Designing a nanobody against a PRC-barrel domain protein

Our target is a PRC-barrel domain containing protein from Sphingomonadaceae.

Here is its sequence: MAEPSRPGERLIASDRVEDTAVHNRDGEKLGHVERLLIDRASGQVEYAVLAFGGILGIGHRHFPLPWQALHYDRAQGAYVVDLTREQIEGAPSYEDEEPRYDLPYAQQLHAYYGLAYM

And here is the starting nanobody, numbered sequentially along the chain: QVQLQESGGGLVQAGGSLRLSCAASGSIFSIVLMGWYRQAPGKEREQVAGIFSDGSTNYADSVKGRFTISRDNDTVYLQMNSLKPEDTAVYYCAAFVRERDRPNAVTGYWGQGTQVTVSS

This is the structural model for those sequences.
Amino acid sequence: MAEPSRPGERLIASDRVEDTAVHNRDGEKLGHVERLLIDRASGQVEYAVLAFGGILGIGHRHFPLPWQALHYDRAQGAYVVDLTREQIEGAPSYEDEEPRYDLPYAQQLHAYYGLAYM
Amino acid sequence: QVQLQESGGGLVQAGGSLRLSCAASGSIFSIVLMGWYRQAPGKEREQVAGIFSDGSTNYADSVKGRFTISRDNDTVYLQMNSLKPEDTAVYYCAAFVRERDRPNAVTGYWGQGTQVTVSS
């Protein structure tokens, strides 16, 4: 199941993704990618977990985002989302205990963000 | 805990208009998003329009300029103008509600759906 190649940009190490900032469309930093959740069967990244507002992990809230919501912007060196701060602040989140990422959770999360569940 | 009641669906000719409404009732702490979703036979449910608690709105590209979402308290409306046959679907209201005793939890509640049929 090979990805279509693109010179120089086909692969990225997960630990480089995990330190990358997330900005909104206007360049406002919302947070950073804390971790990726990968479907074991397909190898596809399903979610990126956003640490909201904190650079040093001061914020204790974590926001799972469907991976399809993130787009890398080379000029900014960051992922960009078409989301406002308020949309993320109102989304499903967790502090200490991560949710079960079952079908009902996935459907609800994608519906919140206006995304199709694949 | 939260009930949603849609109304305003029906049969309309292409180019016509309909106004959907949806009232949320029950044990409501805080609604962070209300929206309209639709599902045509054999297709995935898609967001048509959403309105957040700060009044900001989102629309599917296929309905921009023709549909307008608005909200008055716990009631959301969808004004649908210039209707096309491809708008035929079951339209569902949804409310995403923050839970009082679990402030990070947001639960999606859904209505039963209302049929909109646009004939040529």

Every structure and binding outcome we discuss is a computed prediction, not a measurement.

We begin with N104F in the nanobody's CDR3. The asparagine hydrogen-bonds to the target's R61, S93 and E95. The mutation is expected to hurt badly, and the complex can no longer be modelled reliably. A phenyl ring cannot make those side-chain bonds and probably suits this polar patch poorly. The starting design remains our best so far, the incumbent.

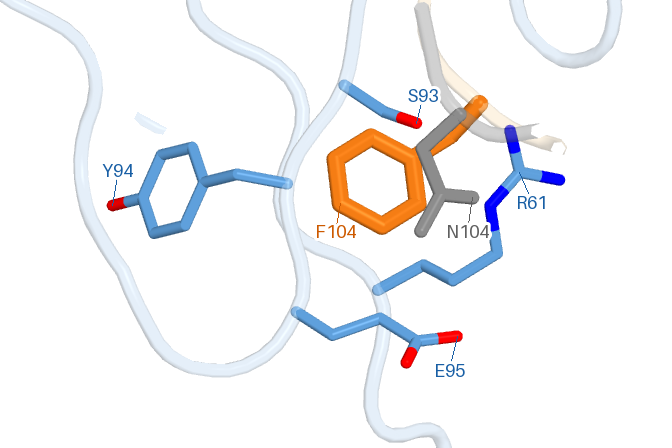
N104F overlaid on the earlier pose, with the old side chain gray, the new one orange, and target R61, S93, Y94 and E95 blue. The close-ups each come from a single predicted structure, whose polar contacts are dashed; only those that persist from model to model count as bonds in the text.

Next comes F52L+V106W. F52, in CDR2, rests against target Q87 and Y112, while V106, in CDR3, touches target P92 and bonds through its backbone to Q108. Predicted affinity is far lower, with no dependable binding geometry. Losing an aromatic face could be responsible, as could forcing tryptophan into a valine's space.

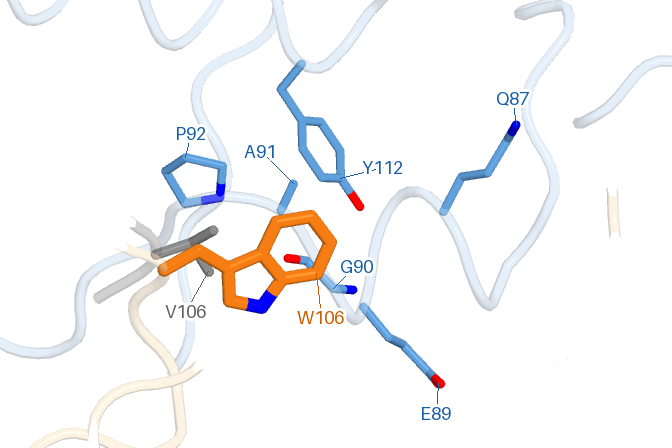
V106W overlaid on the earlier pose, near target G90, P92 and Y112.

Now consider L33A+T107H. L33, in CDR1, lies against target Y112, and T107, in CDR3, grazes target Q108. The pair is computed to be about neutral, so the incumbent stays. Both new residues only brush those partners. The nanobody shifts, gaining contacts with target L115 and M118 while its N104 loses bonds to target R61 and S93. These changes may cancel out.

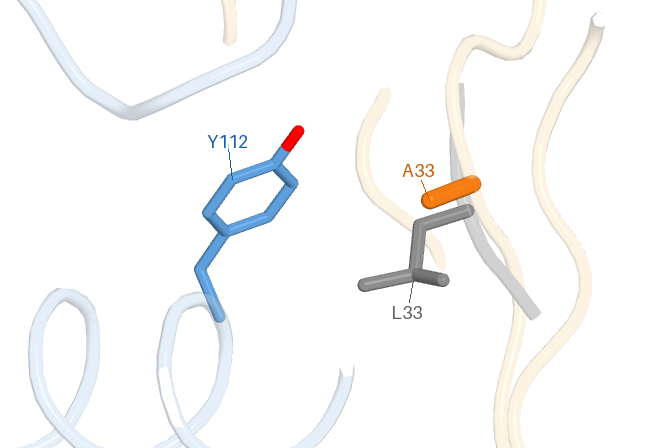
L33A beside target Y112.

The following step is L33F+R98W. Leucine again starts against target Y112, while R98, in CDR3, hydrogen-bonds to the backbone of target E89 despite lying near the like-charged R61. This variant is far inferior by the score, and its placement is uncertain. Perhaps the lost bond or the two bulky rings outweigh any relief from charge repulsion.

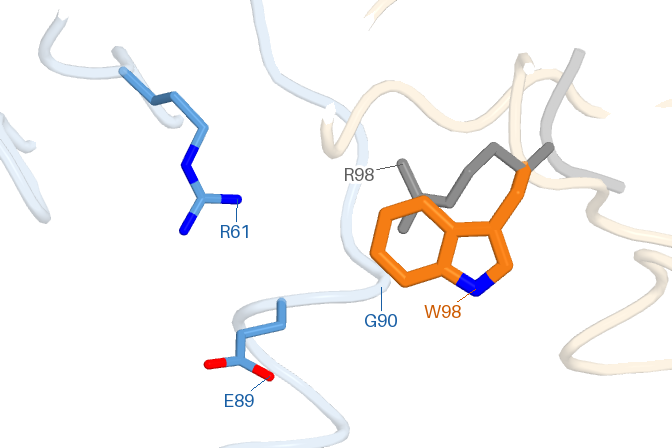
R98W with target R61, E89 and G90.

What about S53K+F96H? S53, in CDR2, hydrogen-bonds to target E86, and F96, in CDR3, covers Q108, A111 and Y112 on a target helix. Predicted affinity hardly moves, and we keep neither mutation. Lysine finds no lasting partner, while histidine meets target P92, A111 and Y112, suggesting that another flat ring can serve here. The nanobody also resettles against target L115 and M118, possibly offsetting the lost hydrogen bonds.

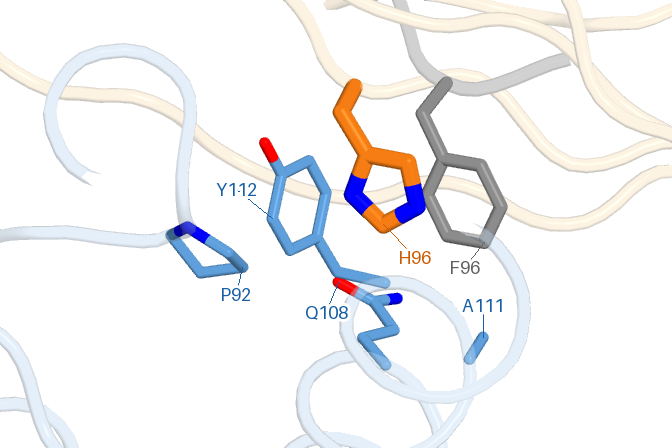
F96H among target P92, Q108, A111 and Y112.

With F52V we change only the ring that lies on target Q87 and Y112. The result is computed to be strongly unfavorable, and no trustworthy pose emerges. Valine is hydrophobic too, but probably too short to cover the same surface. Together with the earlier leucine variant, this suggests a need for the broad aromatic face.

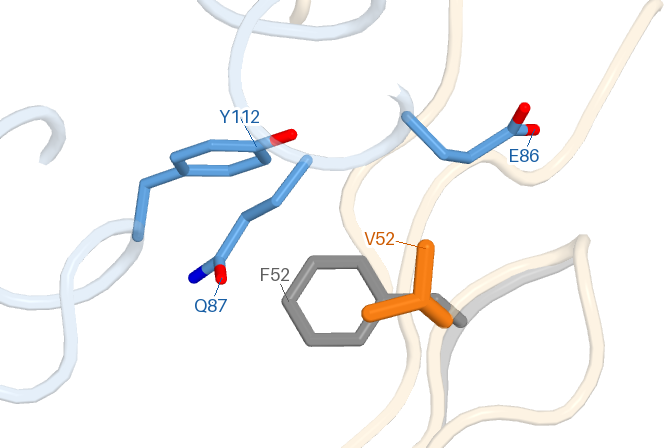
F52V near target E86, Q87 and Y112.

Then we have L33N+N104R, replacing the leucine on target Y112 and the asparagine bonded to target R61, S93 and E95. These mutations are expected to hurt greatly, and the model cannot place the nanobody with confidence. The new arginine might be repelled by target R61, or a polar residue might sit poorly against the tyrosine.

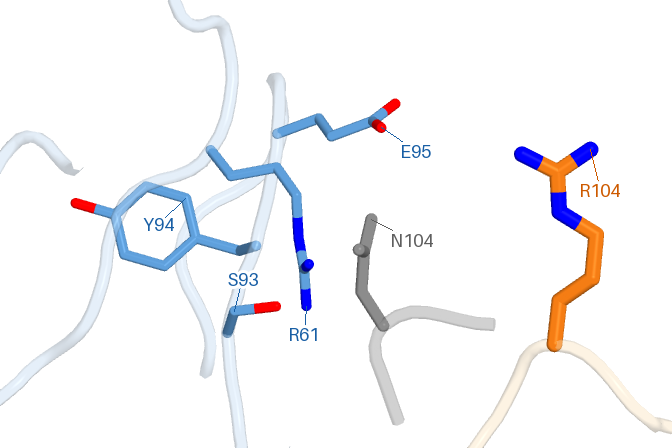
N104R overlaid on the earlier pose, with target R61, S93, Y94 and E95.

Our next step is G108A in CDR3, where glycine makes a backbone hydrogen bond to the target's Q108. Predicted affinity is higher. Alanine keeps that bond and sets its methyl group against the same glutamine, likely filling a small gap. This design becomes the incumbent.

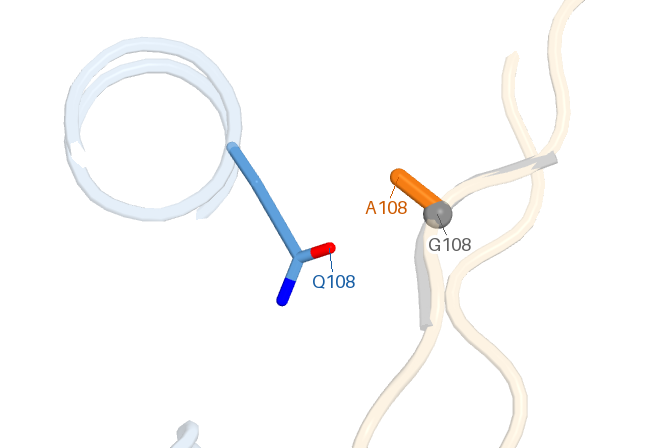
G108A beside target Q108.

On that background comes D54E+V106T. D54, in CDR2, sits near the similarly negative target E86, and V106 contacts target P92 and Q108. The pair is computed to be favorable, and we carry both forward. In a shifted pose, glutamate lightly touches target Q87, and threonine hydrogen-bonds to the backbone of target G90. The nanobody's R98 is no longer close to target R61, though its N104 loses bonds to R61 and S93. Less repulsion and the new hydroxyl may both contribute.

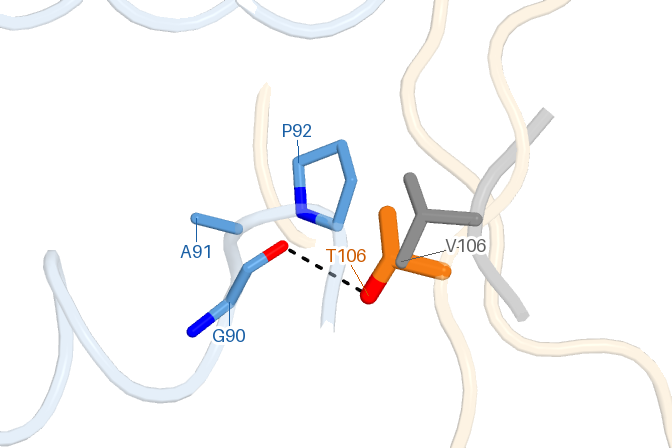
V106T with target G90, A91 and P92.

Now take G35D+T107L. G35, in CDR1, has only glancing contact with target L115, as T107 does with target Q108. Predicted affinity is much lower, and the binding arrangement is unresolved. A plausible cause is a charged group crowded beside the target's leucine, but we cannot separate the two mutations.

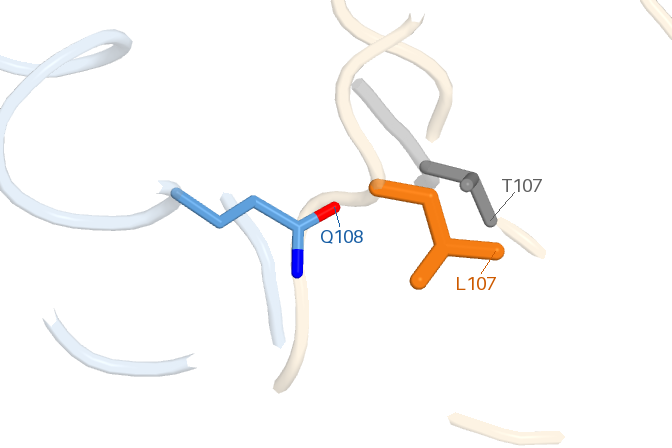
T107L overlaid on the earlier pose, beside target Q108.

In F96P+R98I, we replace the ring on target A111 and Y112 and the arginine bonded to the backbone of target E89. By the score this is far inferior, and it yields no reliable complex. Proline removes aromatic surface and may distort the base of CDR3, while isoleucine has no side-chain hydrogen bond to offer.

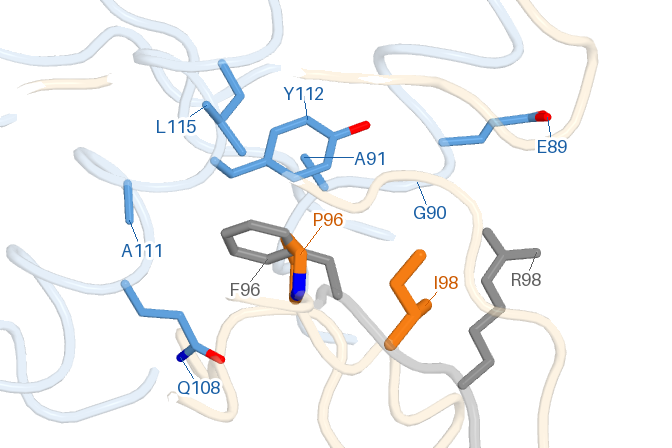
F96P+R98I overlaid on the earlier pose, near target E89, G90, A111 and Y112.

Next is F96W+P103S. The phenylalanine lies on target A111 and Y112, whereas P103, also in CDR3, has no regular partner. This combination is expected to help and becomes the incumbent. Tryptophan keeps both contacts and also reaches target P92, while serine remains unengaged. The larger ring is the likelier explanation, although removing proline could also relax the loop.

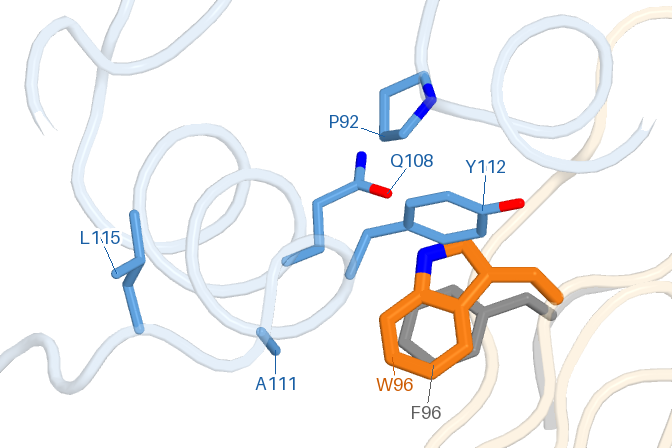
F96W among target P92, Q108, A111, Y112 and L115.

We turn to N104D+A108G. By now the nanobody's N104 has no persistent contact, and its A108 rests on target Q108. The step is computed to be unfavorable. Aspartate forms a salt bridge with target R61 but also approaches the negative E95, and glycine offers only a backbone bond. Elsewhere, hydrogen bonds to target Q87 and a contact with Y112 disappear. The salt bridge apparently cannot repay these costs.

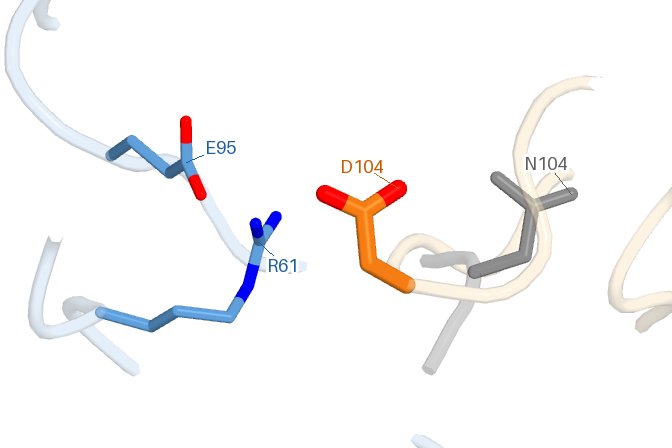
N104D with target R61 and E95.

Consider S30R+W96F. S30, in CDR1, does not consistently touch the target, while W96 spans target P92, A111 and Y112. Here predicted affinity is lower. Arginine finds no partner, and as the pose shifts, phenylalanine contacts target Q108 instead of P92. That supports a role for tryptophan's reach, though again it is not changed alone.

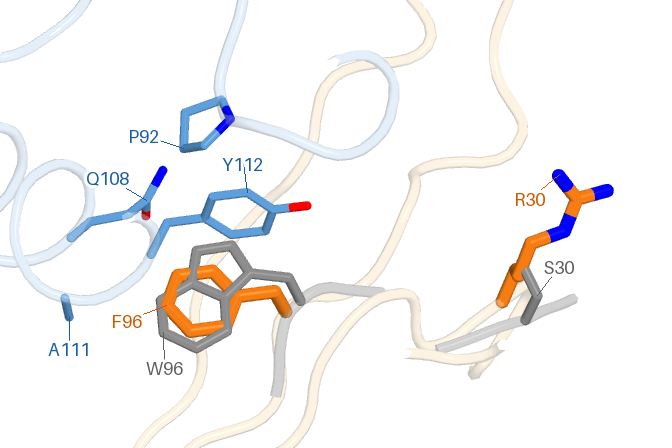
S30R+W96F, with target P92, Q108, A111 and Y112.

Another step brings E54V+A105R. In the incumbent, E54 hydrogen-bonds to target Q87, and A105, in CDR3, skims target R61 and S93. The pair is expected to hurt substantially. Neither new side chain engages the target, and the nanobody's W96 loses target P92, among other lost packing contacts. The missing hydrogen bond may matter, as may a positive charge near target R61.

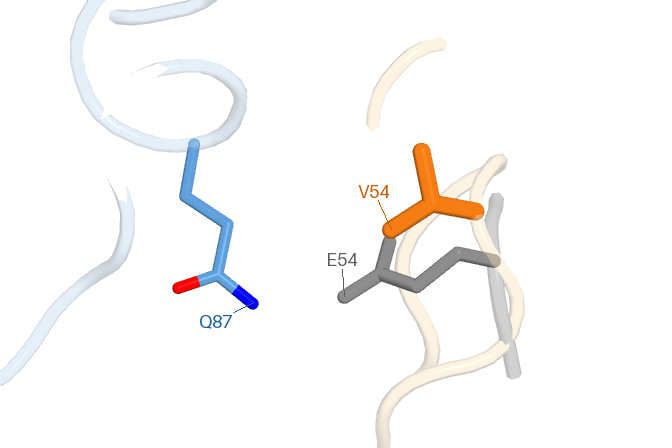
E54V beside target Q87.

What happens with S56K+T106R? S56, in CDR2, hydrogen-bonds to target Q87, and T106 both touches and bonds to target G90. The change is computed to be highly unfavorable, leaving the pose in doubt. Long, charged side chains probably cannot reproduce the close fit of two small hydroxyl residues.

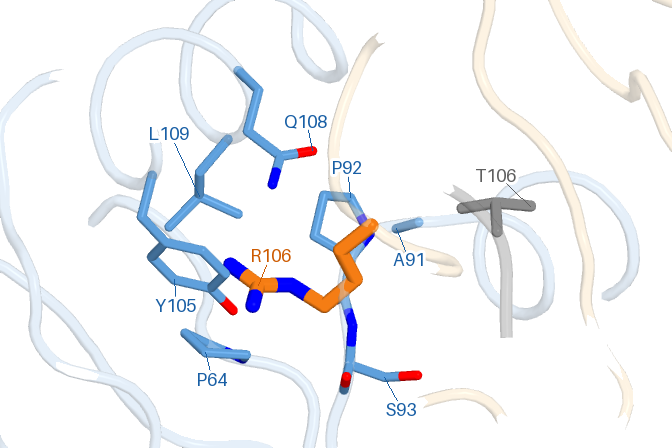
T106R overlaid on the earlier pose, near target P92, Y105, Q108 and L109.

Now we try A105T+A108Q. The first alanine lightly contacts target R61 and S93, and the second sits against target Q108. Predicted affinity is far lower. Threonine makes no lasting contact, glutamine still meets target Q108, and the nanobody's W96 loses target P92. Added bulk may disturb the loop, but the contacts do not fully explain so large a drop.

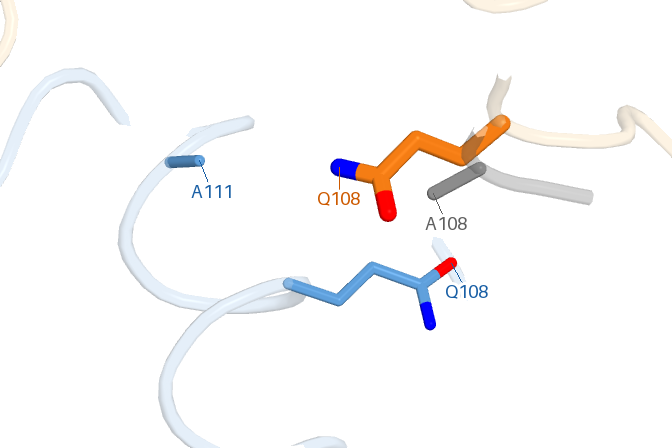
A108Q with target Q108 and A111.

The best design overall therefore carries D54E+F96W+P103S+V106T+G108A. It is far superior to the start by the score, and its interface is predicted with confidence.

Here is its sequence: QVQLQESGGGLVQAGGSLRLSCAASGSIFSIVLMGWYRQAPGKEREQVAGIFSEGSTNYADSVKGRFTISRDNDTVYLQMNSLKPEDTAVYYCAAWVRERDRSNATTAYWGQGTQVTVSS

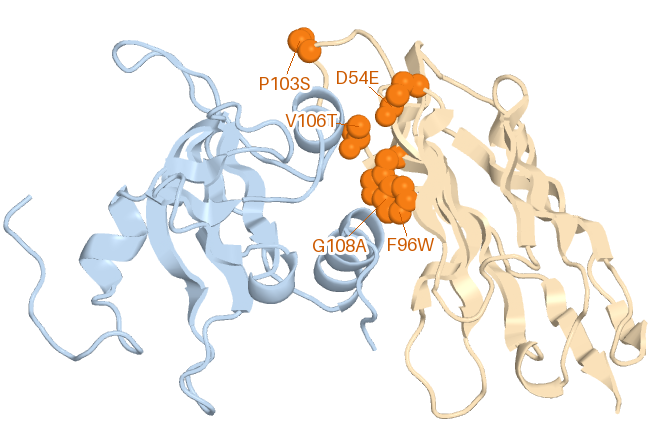
The final complex, with the target pale blue, the nanobody pale orange, and side chains that differ from the start as orange spheres.

So what does this target want? The predictions favor aromatic and hydrophobic cover around its Y112, supplied by the nanobody's F52 and W96 with V32 and L33 alongside. The evidence is most direct for phenylalanine at 52 and for alanine at 108, whose methyl meets target Q108. Framework residues extend the modelled interface, with Y37 and W110 on target A111, and E44, R45 and Q47 along the target's tail.

Around that core, the predictions favor well-placed hydrogen bonds: the nanobody's E54 and S56 to target Q87, and its R98 and T106 to the target backbone at E89 and G90. They argue against a smaller aliphatic residue at nanobody position 52. Less certainly, because those mutations come in pairs, they disfavor bulk at 105, 106 and 108, charge at 35, proline at 96, and hydrophobic replacements at 54 and 98. At nanobody position 104, near the target's oppositely charged R61 and E95, they favor leaving the neutral, polar asparagine in place.